Biochemist: This site on a TfoX N-terminal domain-containing protein from Flavobacteriaceae mixes hydrophobic side chains with acidic ones. How does a nanobody cover the greasy patches without stranding the carboxylates?

The target is MAASTDYLDFILDQLSNWKTIHYKRMFGCIGLYADDLMFGIVSKELLYFKVDESNKADYLAAGSEALKLFKNNSVVASFYEVPIEILEDANQVIAWAKVSLEIQKSKDKK

The starting nanobody is QVQLVESGGALVQPGGSLRLSCAASGFTVSKSVVRWYRQAPGKEREWVAYITGKTGFKSYEDSVKGRFTISRDDARNTVYLQMNSLKPEDTAVYYCAKRSRYGGRLASTSWGQGTQVTVSS

Structural biologist: We can compare variants, numbering each chain sequentially rather than by an antibody scheme. All structures and binding changes here are computed, and none is confirmed by measurement.

Biochemist: Is the V33->Y variant, in CDR1, a poorer binder than the start?

Structural biologist: Yes, it is predicted to be poorer. Valine rests against the target's I84, E85 and E88, while the tyrosine variant cannot be placed reliably. The ring may be too large for that space.

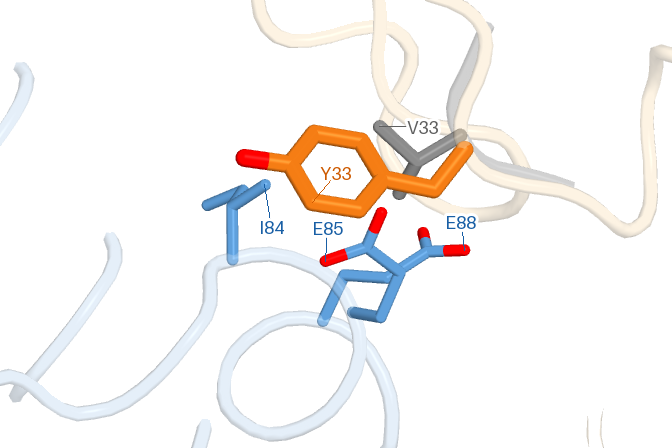
V33->Y laid onto the earlier pose, with the old side chain gray, the new one orange, and target residues I84, E85 and E88 blue. Dashes in these pictures mark polar contacts in a single prediction; the text follows the consensus of the predictions, so the two can differ.

Biochemist: Does the G53->Y variant, in CDR2, bind more tightly than the start?

Structural biologist: No, predicted binding is weaker. The glycine backbone hydrogen-bonds to the target's E88, and with tyrosine no dependable arrangement emerges. A bulky side chain could crowd or reshape the loop.

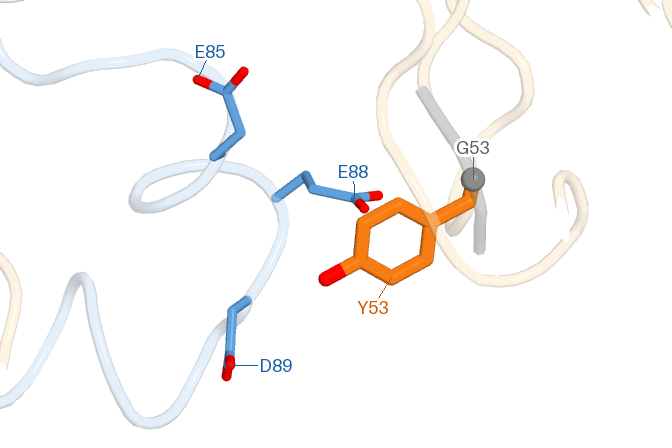
G53->Y laid onto the earlier pose, beside target E85, E88 and D89.

Biochemist: Does R105->W, in CDR3, weaken binding?

Structural biologist: No, modelled binding looks unaffected. A salt bridge to the target's D58 gives way to contact with its A61, perhaps an even trade. Arginine stays.

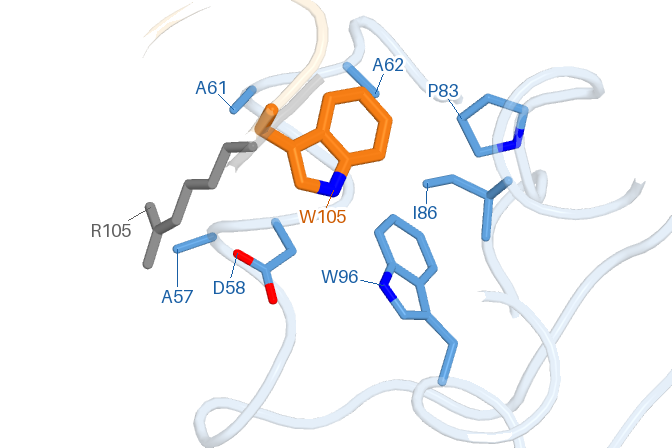
R105->W with target A57, D58, A61, A62, P83, I86 and W96.

Biochemist: Does L106->I, next door, improve binding?

Structural biologist: No, the prediction is roughly neutral. Both isomers touch the target's P83 and E85, but isoleucine meets A62 instead of I86. Binder R101 also gains a salt bridge to target D89. The start remains the best design so far.

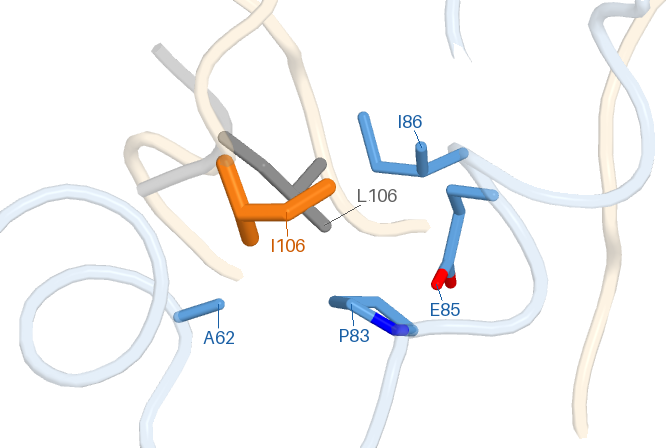
L106->I with target A62, P83, E85 and I86.

Biochemist: Is the T55->G variant, in CDR2, a poorer binder?

Structural biologist: Yes, it is expected to be. Threonine lies against the target's F10, and the glycine variant's placement is uncertain. Removing the side chain may cost that contact and loosen the loop.

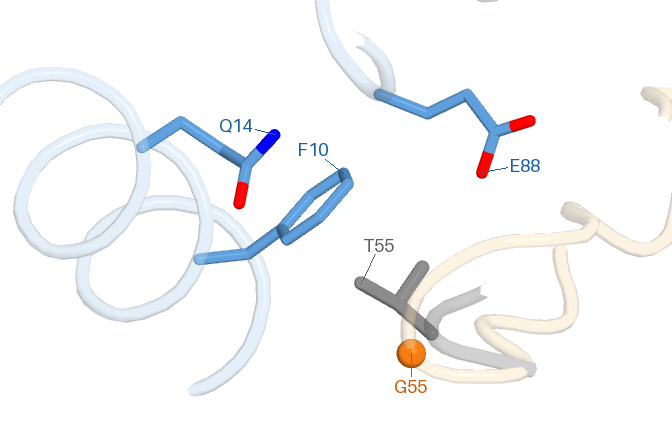
T55->G laid onto the earlier pose, beside target F10, Q14 and E88.

Biochemist: Does the R101->Y variant, in CDR3, bind more tightly?

Structural biologist: Yes, predicted binding is tighter. Arginine only grazes the target's E85, I86, D89 and Q92. Tyrosine settles against its A62, P83, E85 and I86 and hydrogen-bonds to the A62 backbone. A ring with a polar tip seems to suit this largely nonpolar patch.

Binder R105 gains contact with target A61, while R99 loses its packing against target A62, and L106 against target P83 and E85. This becomes the best design so far.

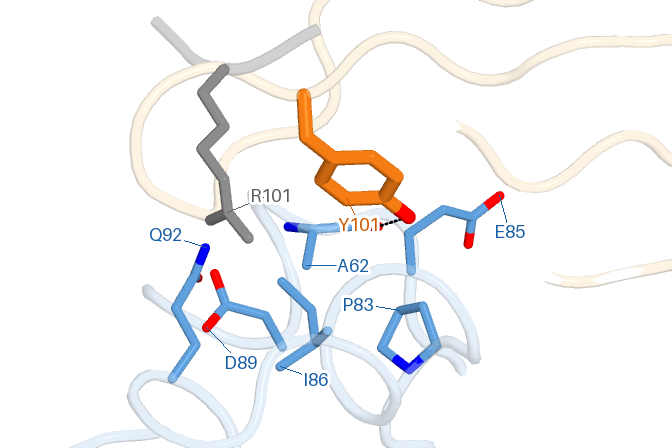
R101->Y with target A62, P83, E85, I86, D89 and Q92.

Biochemist: On that background, does A107->G weaken binding?

Structural biologist: No, computed binding is about the same. Neither residue at this CDR3 position holds a contact with the target, and alanine stays.

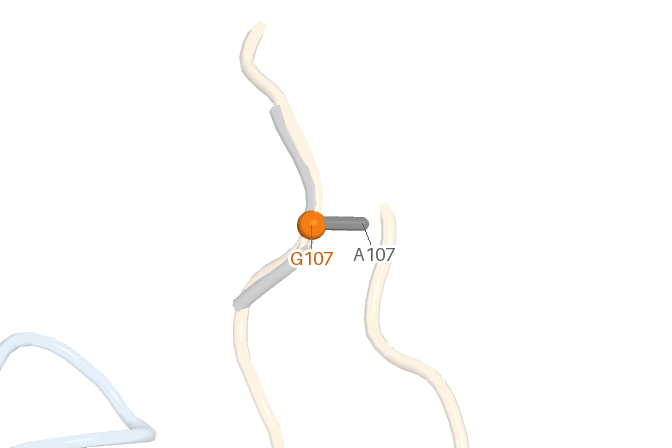
A107->G, with no target residue close enough to draw.

Biochemist: Does Y102->E, also in CDR3, improve binding?

Structural biologist: Yes, in the prediction. Neither side chain engages the target consistently, so the contacts do not explain the gain. It is carried forward with Y101.

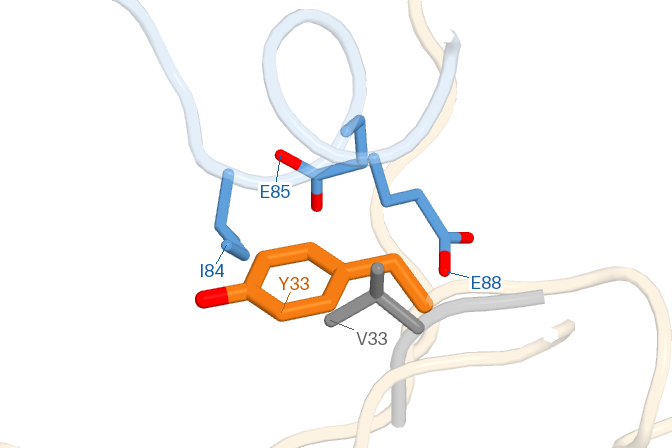
V33->Y on the Y101 design, laid onto the earlier pose beside target I84, E85 and E88.

Biochemist: Before that glutamate enters, there is also V33->Y on the design carrying Y101 alone. Does it improve on that design?

Structural biologist: No, it makes predicted binding far worse. Valine's contacts with the target's I84, E85 and E88 give way to an uncertain placement, again suggesting too little room for a ring. Valine stays, so Y102->E follows on the design with V33 and Y101.

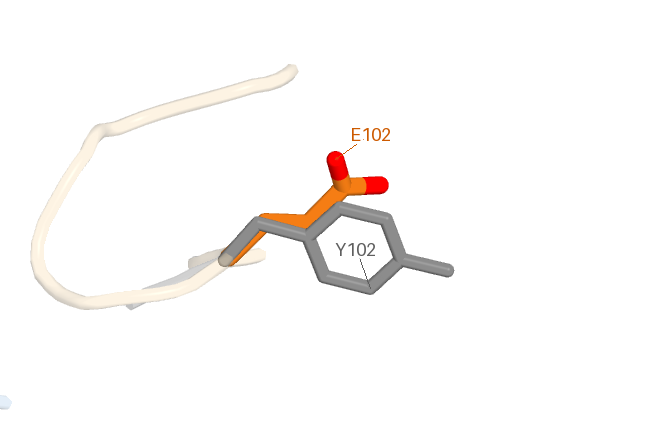
Y102->E, with no target residue close enough to draw.

Biochemist: With Y101 and E102 in place, does the G56->R variant, in CDR2, bind more tightly?

Structural biologist: Yes, it is predicted to. Neither residue makes a lasting target contact, but neighbouring binder T55 gains packing and a hydrogen bond with the target's E88. The effect may be indirect, through loop shape. R56 joins the best design so far.

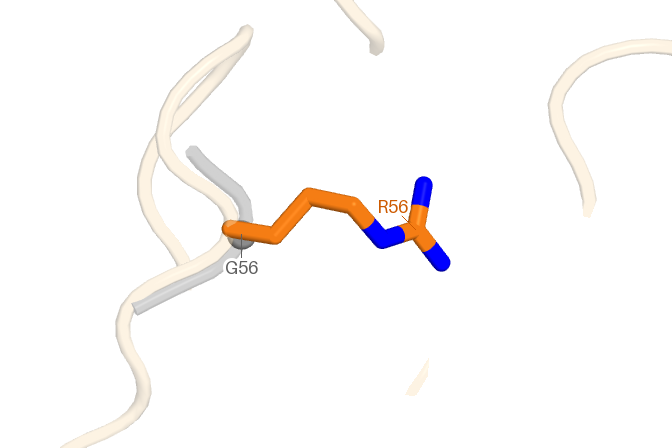
G56->R, with no target residue close enough to draw.

Biochemist: Does T109->P, in CDR3, weaken binding?

Structural biologist: Yes, the predicted loss is large. Neither residue sits steadily on the target, but binder Y101 loses its hydrogen bond and packing with target A62, and T55 loses a hydrogen bond to target E88. Binder R105 regains target D58, and L106 regains target P83 and E85. Proline's constrained backbone may rearrange the loop.

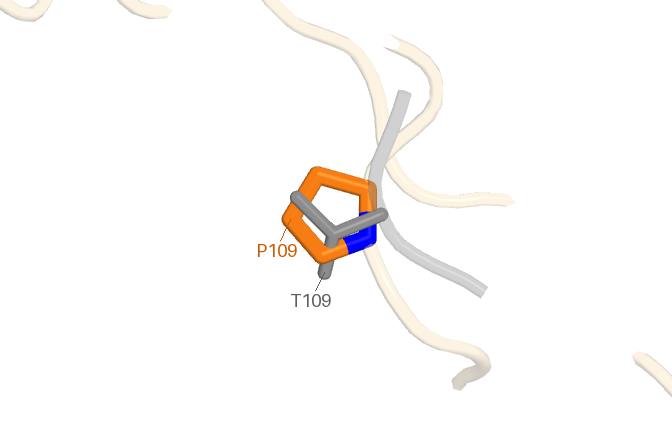
T109->P, with no target residue close enough to draw.

Biochemist: Does V33->N improve binding?

Structural biologist: No, computed binding is far worse. Valine now touches the target's I84 and E85, and the asparagine variant has no trustworthy placement. Asparagine is similar in size but polar, so this position probably needs hydrophobicity as well as compactness.

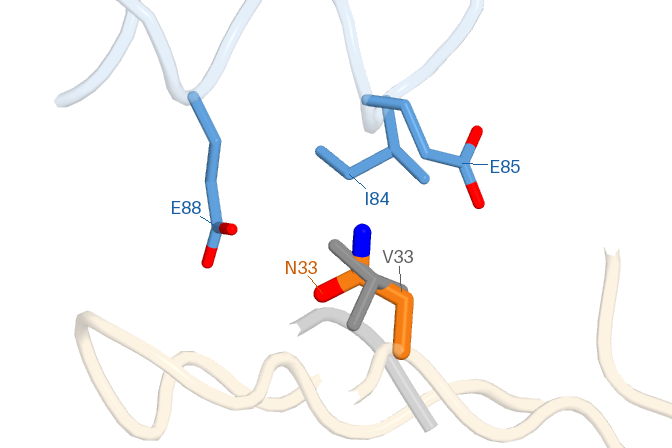
V33->N with target I84, E85 and E88.

Biochemist: Is the T52->Q variant, in CDR2, a poorer binder?

Structural biologist: Yes, much poorer by prediction. Threonine nestles against the target's I84 and E88 and hydrogen-bonds to E88, whereas glutamine leaves the pose uncertain. It can hydrogen-bond too, but may be too long for this geometry.

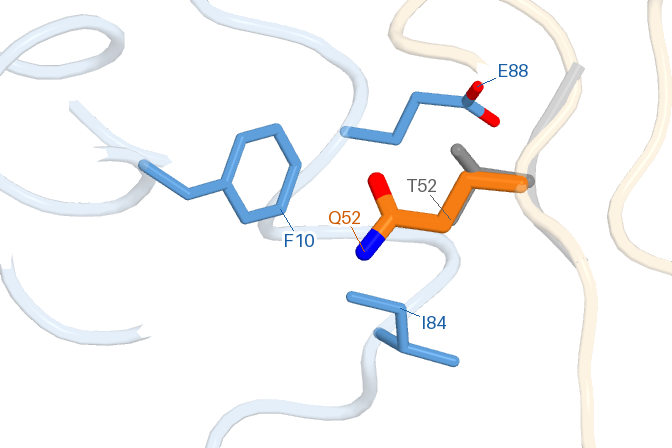
T52->Q laid onto the earlier pose, beside target F10, I84 and E88.

Biochemist: Does the Y101->I variant bind more tightly?

Structural biologist: No, modelled binding is far weaker. Isoleucine keeps the target's E85 and I86 but loses P83 and A62, including the backbone hydrogen bond. Binder T55 loses contacts with target E88, and R105 with target A61.

The binder's V33, R99 and G104 gain contacts with target E88, E85 and W96 respectively, apparently without compensating. Hydrophobicity alone seems insufficient here without tyrosine's reach and hydroxyl.

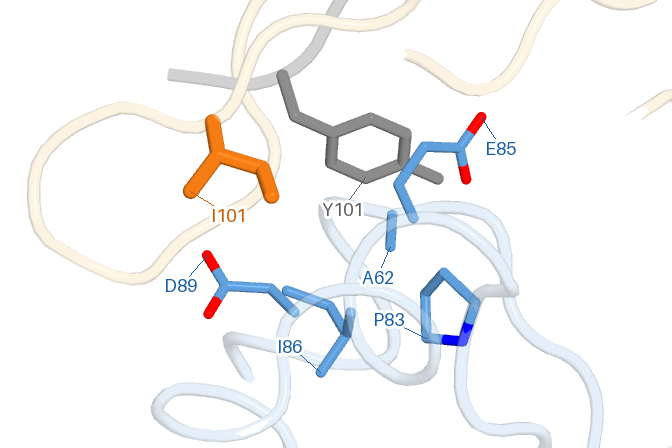
Y101->I with target A62, P83, E85, I86 and D89.

Biochemist: Does V33->Y weaken binding with R56, Y101 and E102 present?

Structural biologist: Yes, the prediction is far weaker. Valine's fit against the target's I84 and E85 gives way to no reliable arrangement. The other substitutions apparently make no room for a ring.

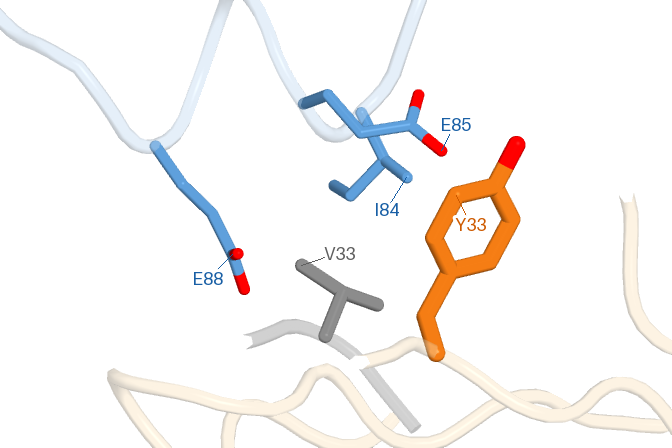
V33->Y with target I84, E85 and E88.

Biochemist: Does T55->E improve binding?

Structural biologist: No, it makes predicted binding much worse. Glutamate still touches the target's F10 but loses threonine's packing and hydrogen bonds with E88, plausibly through charge repulsion. Binder S59 loses its hydrogen bond to target E45, and Y101 loses its hold on target A62. Binder K54, G104 and R105 gain contacts with target E88, W96 and D58 respectively. Together with the glycine variant, this suggests a need for a small, neutral side chain that can hydrogen-bond.

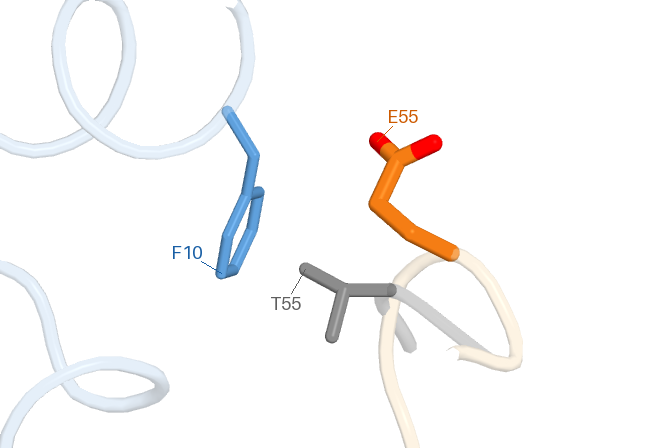
T55->E beside target F10, with the old binder laid onto the new pose.

Biochemist: Which design is best overall?

Structural biologist: The one with G56->R/R101->Y/Y102->E, predicted to bind far better than the start, with moderate confidence in its interface.

Its sequence is QVQLVESGGALVQPGGSLRLSCAASGFTVSKSVVRWYRQAPGKEREWVAYITGKTRFKSYEDSVKGRFTISRDDARNTVYLQMNSLKPEDTAVYYCAKRSYEGGRLASTSWGQGTQVTVSS

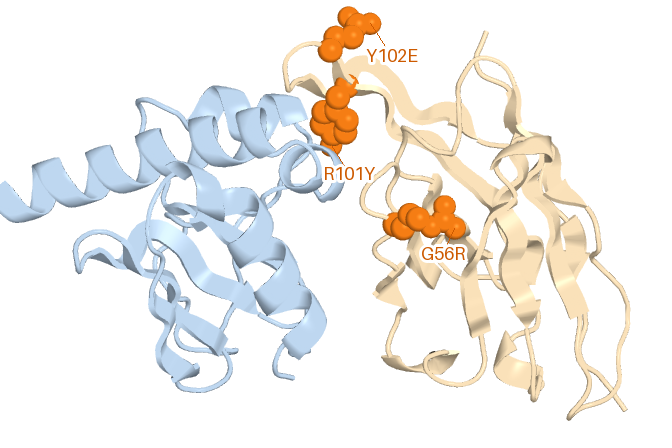
The whole final complex, with the target pale blue, the binder pale orange and the side chains that differ from the start as orange spheres.

Biochemist: So what does this target want from a binder?

Structural biologist: The predictions favor a close fit around the target's I84, E85 and E88. On the binder, that means compact, nonpolar V33, glycine at 53, and threonines at 52 and 55, which join the CDR2 backbone in hydrogen-bonding to target E88. They favor tyrosine at binder position 101, covering target P83 and I86 while bonding to the A62 backbone. Binder R56 and E102 are favored without steady contacts of their own.

Binder R35 pairs with target E85, Y50 covers target I84, and F57 lies against target D6, Y7 and F10, though no variant tests those three. The predictions argue against bulk at binder positions 33 and 53, a polar amide at 33, glutamine at 52, glycine or an acid at 55, isoleucine at 101 and proline at 109.